# Substitutions in a minibinder against centromere protein X

The target was centromere protein X: MEGAGAGAGFRKELVSRLLHLHFKDDKTKVSGDALQLMAELLKIFVVEAAVRAVRQAQAEDTLRVDVDQLEKVLPQLLLDF

The starting design was a 69-residue minibinder: SNALNFTRVEIKAAKRMIEIFKEKLESVKENGGENAEAKIVFYTFVIAILENALAEIETKEAILEAMEQ

Every structure and every effect on binding described here was computed, and none was measured in an experiment.

The first trial made I49T in the binder's second helix, where Ile49 rested against the target's Phe10, Ala39 and Leu42. The predicted effect was strongly favorable for binding, and this variant became the baseline, the design on which further substitutions were made and judged. Thr49 kept target Ala39 and Leu42 but let go of Phe10. Elsewhere, binder Met17 reached target Leu78, binder Phe21 met target Phe81, and binder Tyr43 formed a hydrogen bond to the Phe81 backbone, while binder Val41 lost target Phe23. Threonine is branched like isoleucine but smaller, so it may have let the whole binder settle more closely.

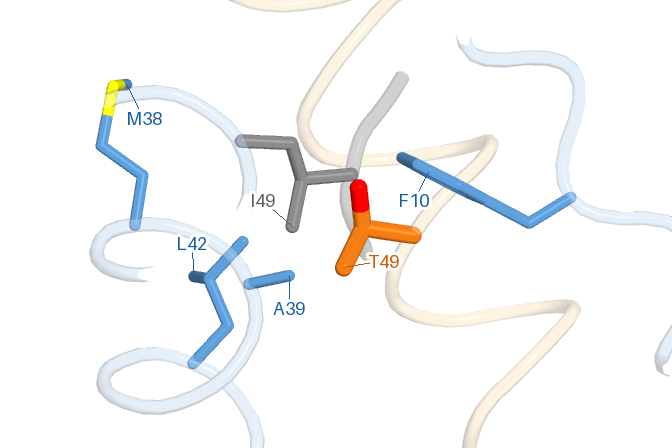
I49T, with the old side chain in gray, the new one in orange, and target Phe10, Met38, Ala39 and Leu42 in blue. The close-ups each come from a single predicted structure, whose polar contacts are dashed; the discussion ignores those that don't recur across predictions.

Trial 2 made F45A/N52S in the same helix. Binder Phe45 lay against target Val15, Leu35 and Met38, and binder Asn52 against target Ala8. Predicted binding after the pair was about the same, so the baseline stayed. Ala45 only grazed Met38, and Ser52 had no lasting contact. Binder Arg16 gained target Leu70, while binder Val41 lost target Leu19. The large ring may have contributed less than its contacts suggested, although the two substitutions could also have offset each other.

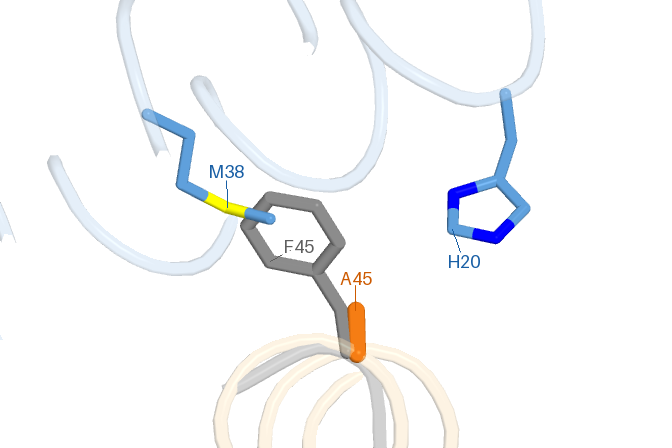
F45A near target His20 and Met38, with the old binder laid onto the new pose.

Trial 3, T49Y, put an aromatic ring in place of the threonine touching target Ala39 and Leu42. Our model estimated that it greatly diminished binding. The binder could not be placed reliably, leaving no new contacts to interpret. With threonine ahead of both isoleucine and tyrosine, limited room at this position was a reasonable inference.

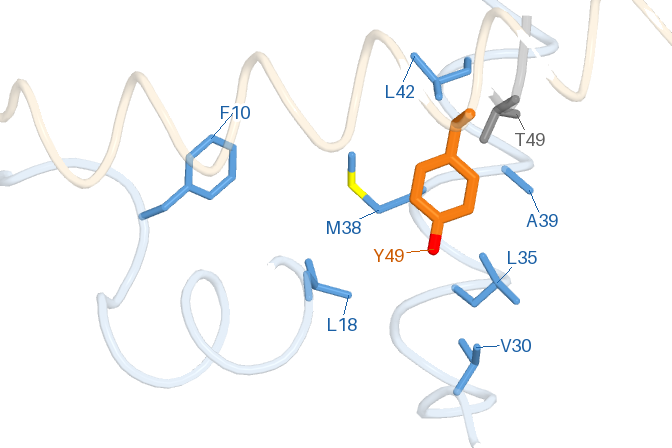
T49Y among target residues including Phe10, Leu35, Met38, Ala39 and Leu42.

Trial 4 made F21Y in the binder's first helix, where Phe21 contacted target Leu78 and Phe81. The computed effect was unfavorable for binding, and phenylalanine was kept. Tyr21 only brushed Leu78 and no longer lay against Phe81. Binder Met17 also lost Leu78, and binder Tyr43 lost its hydrogen bond to Phe81. Tyrosine adds just a hydroxyl, but that polar group may have fitted poorly against this greasy patch at the end of the target chain.

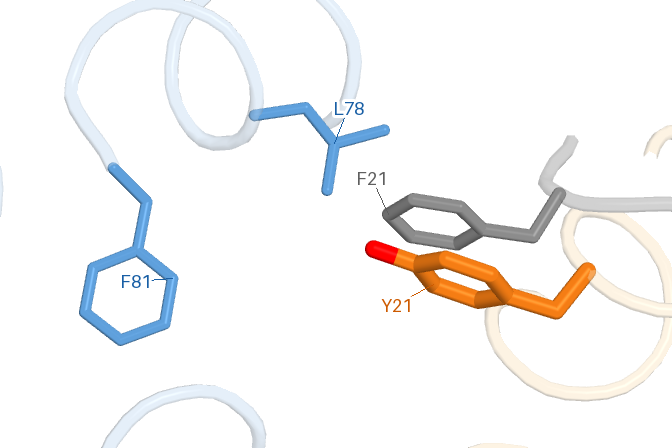
F21Y beside target Leu78 and Phe81.

Trial 5 made the same chemical change, F6Y, near the start of the first helix. Binder Phe6 covered target Val47, Ala50, Val51 and Val54. Binding after F6Y was predicted to be much weaker, and no dependable arrangement of the complex emerged. Valine and alanine side chains cannot form hydrogen bonds, so the hydroxyl may have had neither a partner nor enough space.

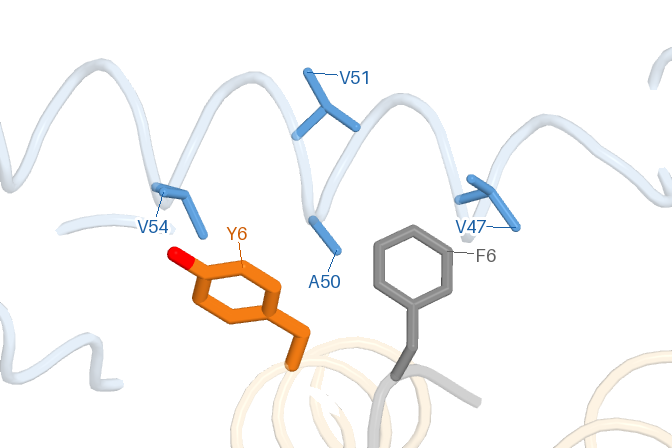
F6Y with target Val47, Ala50, Val51 and Val54.

Trial 6 was A13S, at a first-helix alanine in light contact with target Val46, Ala49, Ala50 and Leu70. Our model estimated that it sharply reduced binding, and the binder's position became uncertain. Serine is only a little larger, but burying its hydroxyl among nonpolar groups would mean giving up water with little in return. A residue with faint contacts can still leave little freedom for change.

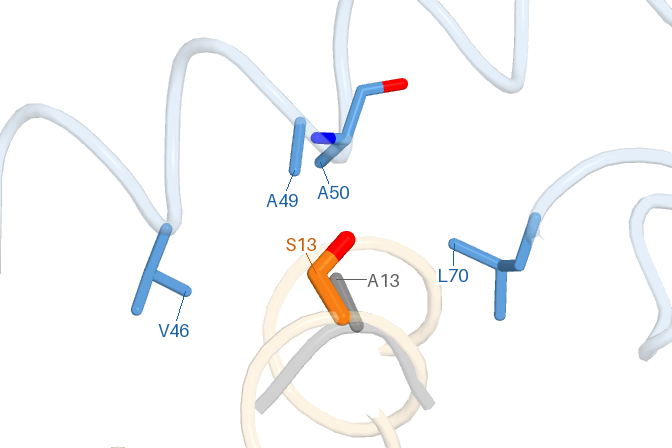
A13S laid onto the earlier design's pose, with target Val46, Ala49, Ala50 and Leu70.

Trial 7, F6L, replaced the binder ring over target Val47, Ala50, Val51 and Val54 with a branched aliphatic side chain. The modelled effect was highly unfavorable for binding, with no trustworthy pose to inspect. Since leucine is also hydrophobic, greasiness alone seemed insufficient. Taken with F6Y, this suggested a preference for a broad, flat ring without a polar tip.

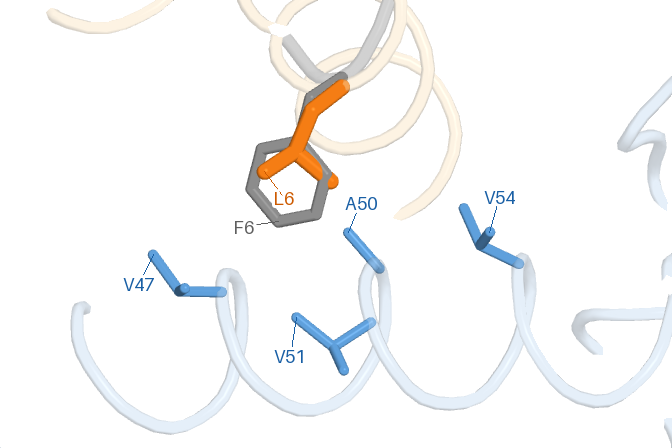
F6L with target Val47, Ala50, Val51 and Val54.

Trial 8 made E10W one helical turn along, where binder Glu10 skimmed target Val46, Val47 and Ala50. Binding after E10W was expected to be far weaker, and the model did not settle on a complex. Although those neighbors were hydrophobic, tryptophan may have been too bulky to fit between the helices.

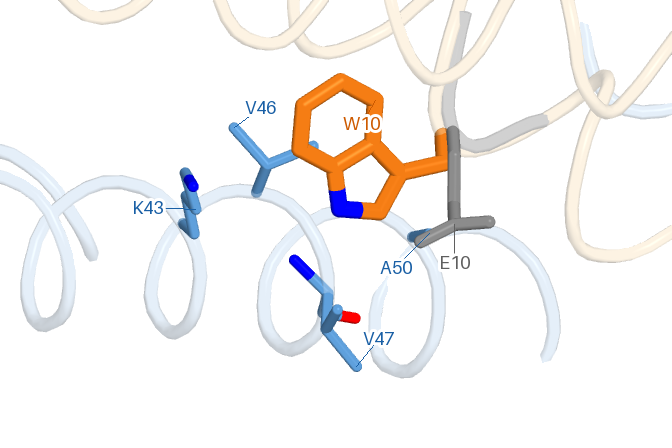
E10W laid onto the earlier design's pose, with target Lys43, Val46, Val47 and Ala50.

Trial 9 made A38L/I57V in the second helix. Binder Ala38 had no persistent target contact, and binder Ile57 just reached target Val46. Our model estimated that the pair severely diminished binding, and it gave no reliable placement. Added bulk at one site or lost bulk at the other could have been responsible, and the contacts did not say which.

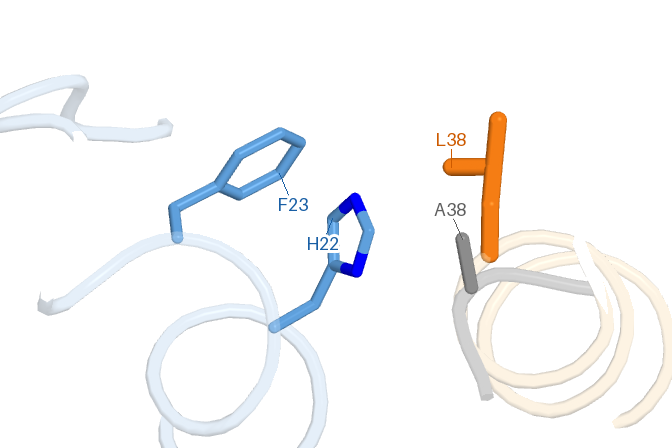
A38L laid onto the earlier design's pose, beside target His22 and Phe23.

Trial 10, F6I/N52S, changed the binder ring on target Val47, Ala50, Val51 and Val54 together with the asparagine on target Ala8. The predicted effect was very unfavorable for binding, and the bound arrangement was unresolved. Neither substitution was tested alone, but the outcome was consistent with the other replacements of Phe6.

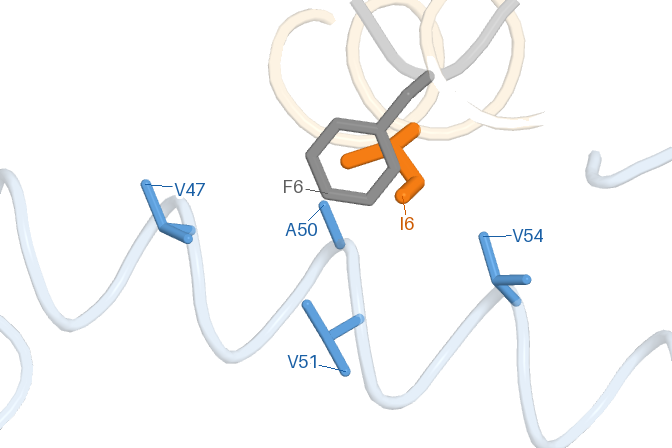
F6I with target Val47, Ala50, Val51 and Val54.

Trial 11 made R16H in the first helix. Binder Arg16 formed a salt bridge with target Glu71 and leaned on target Leu74. Computed binding after R16H was much weaker. His16 touched target Leu70 and Leu74, but the salt bridge was gone. Binder Phe6 also lost target Val54, binder Met17 lost target Leu78, and binder Tyr43 lost its hydrogen bond. Histidine is shorter than arginine and mostly uncharged at neutral pH, so it probably lacked both the reach and the charge to hold Glu71.

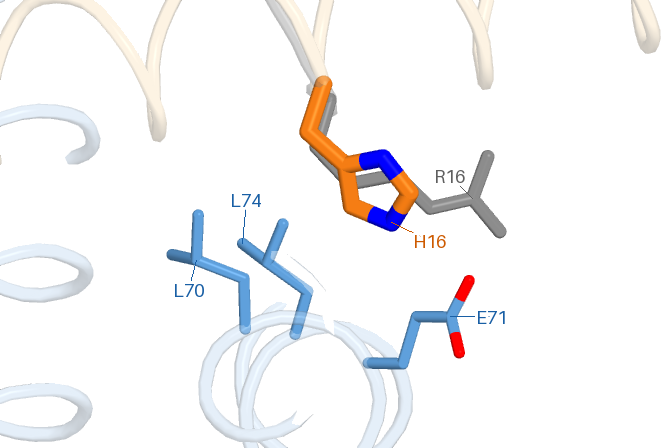
R16H with target Leu70, Glu71 and Leu74.

Trial 12 was K12M, at a first-helix lysine that donated a hydrogen bond to the backbone of Val65 in a target loop. Our model estimated that it boosted binding, and K12M joined I49T in the baseline. Met12 gave up the hydrogen bond and lay along target Val65 and Asp66. Binder Val41 lost target Leu19, and binder Phe45 lost target Val15. Methionine is long and flexible like lysine, and may have covered the loop without the cost of partly burying a charge.

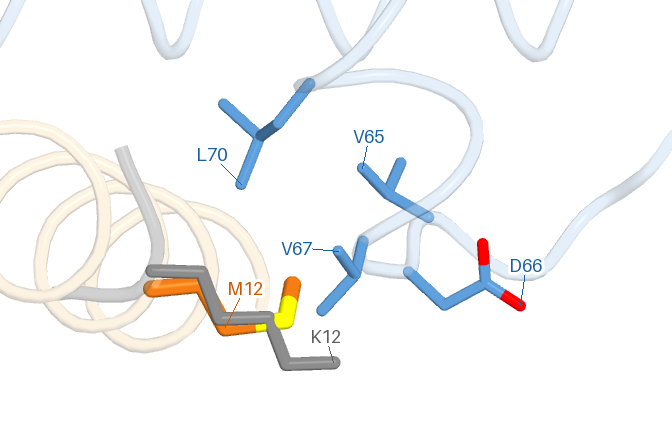
K12M with target Val65, Asp66, Val67 and Leu70.

Trial 13, V9T/V41I, changed a valine in each of the first two helices. Binder Val9 sat against target Ala50, Val54 and Val65, while binder Val41 grazed target Phe23. The modelled effect was strongly unfavorable for binding. Thr9 kept Ala50 and Val65 but lost Val54, and Ile41 met target His22. Binder Glu10 now pressed on target Val46, Val47 and Ala50, while binder Phe6 lost target Ala50, Val51 and Val54. A polar group at position 9 may have shifted the first helix, though the pairing left the cause open.

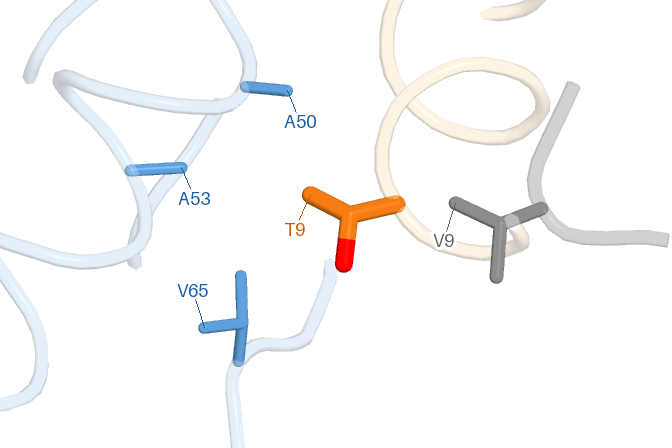
V9T near target Ala50, Ala53 and Val65, with the old binder laid onto the new pose.

Trial 14 made Y43L in the second helix, where binder Tyr43 was hydrogen-bonded to the backbone of target Phe81. Binding after Y43L was predicted to be far weaker. Leu43 made no consistent contact with the target, and binder Met17 lost target Leu78. Leucine has neither tyrosine's length nor its hydroxyl, so it probably could not secure the end of the target chain.

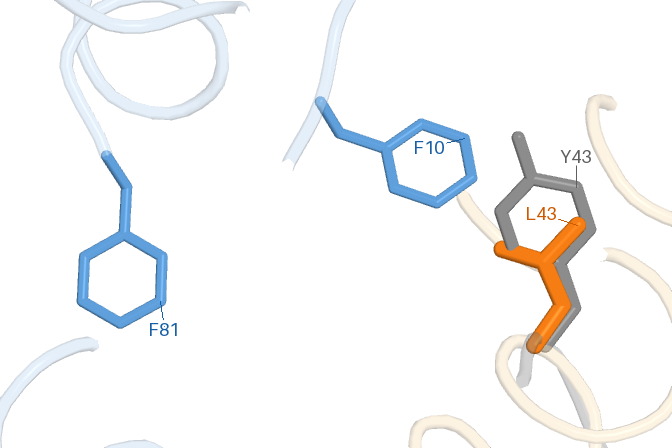
Y43L with target Phe10 and Phe81.

Trial 15, V41T, gave the binder valine that lightly touched target Phe23 a polar replacement of similar shape. Our model estimated that binding was essentially unchanged, and the baseline kept valine. Thr41 had no stable target contact, and no other contacts changed. This position was probably peripheral enough for a hydroxyl to remain in water.

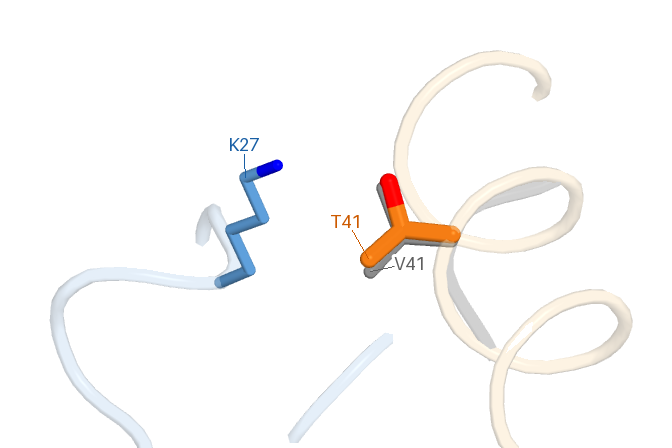
V41T near target Lys27, with the old binder laid onto the new pose.

Trial 16 repeated A13S, this time with Met12 next door in the binder. Ala13 still made glancing contact with target Val46, Ala49, Ala50 and Leu70. The computed effect was again highly unfavorable for binding, and the binder had no well-defined position. The same result on two baselines strengthened the inference that this spot did not accommodate a hydroxyl.

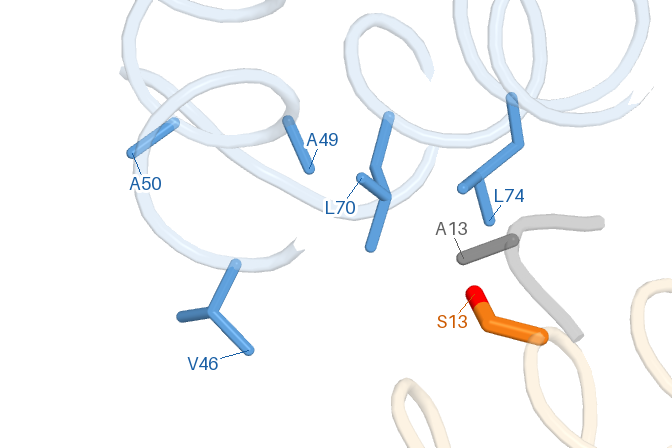
A13S with target Val46, Ala49, Ala50, Leu70 and Leu74.

Trial 17 made F45A/A53I in the second helix. Binder Phe45 rested on target Leu35 and Met38, and binder Ala53 only just reached target Lys43. Predicted binding after the pair was stronger, and both substitutions entered the baseline. Ala45 kept Met38, while Ile53 lay against target Leu42 and Lys43. Binder Val41, Val46 and Leu50 gained contacts with target Thr28, Met38 and Leu42, respectively. Trimming one side chain and enlarging another may have seated the helix more evenly. F45A had been neutral alongside N52S, but neither it nor A53I was tried alone, so the gain belonged to the pair.

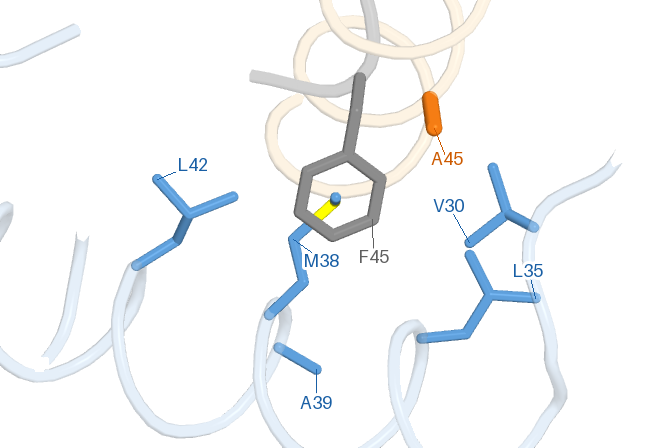
F45A with target Val30, Leu35, Met38, Ala39 and Leu42.

The best design overall carried K12M/F45A/I49T/A53I. It was predicted to bind far better than the starting design, and its interface was modelled with confidence.

Its sequence was: SNALNFTRVEIMAAKRMIEIFKEKLESVKENGGENAEAKIVFYTAVIATLENILAEIETKEAILEAMEQ

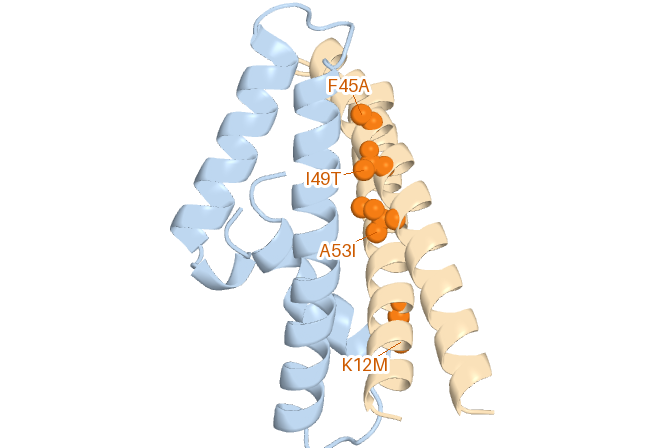
The final complex, with the target in pale blue, the binder in pale orange, and the side chains that differ from the start as orange spheres.

Along the binder's first helix, the predictions favored a closely fitted nonpolar face. That meant phenylalanine at position 6 over target Ala50, Val51 and Val54, valine beside it at 9, and a small alanine at 13. Methionine at 12 suited the target loop around Val65, while binder Met17, Ile20 and Phe21 together covered target Leu74, Leu78 and Phe81. Position 16 favored arginine, long and positively charged, opposite target Glu71.

Along the second helix, they favored tyrosine at 43 for its hydrogen bond to target Phe81, a compact threonine at 49, and alanine at 45 paired with isoleucine at 53 along target Met38, Leu42 and Lys43. In the final model, binder Phe42 also nestled among target Leu18, Leu19, His22, Phe23, Met38 and Phe81, and binder Glu56 formed a salt bridge with target Lys43, though neither position was varied.

The predictions argued against adding a hydroxyl at binder positions 6, 13 or 21, placing a large aromatic residue at 10 or 49, exchanging the rings at 6 or 43 for aliphatic side chains, and giving up the salt bridge at 16. The favored surface was largely hydrophobic, with each side chain matched in size and shape to the part of the target it faced.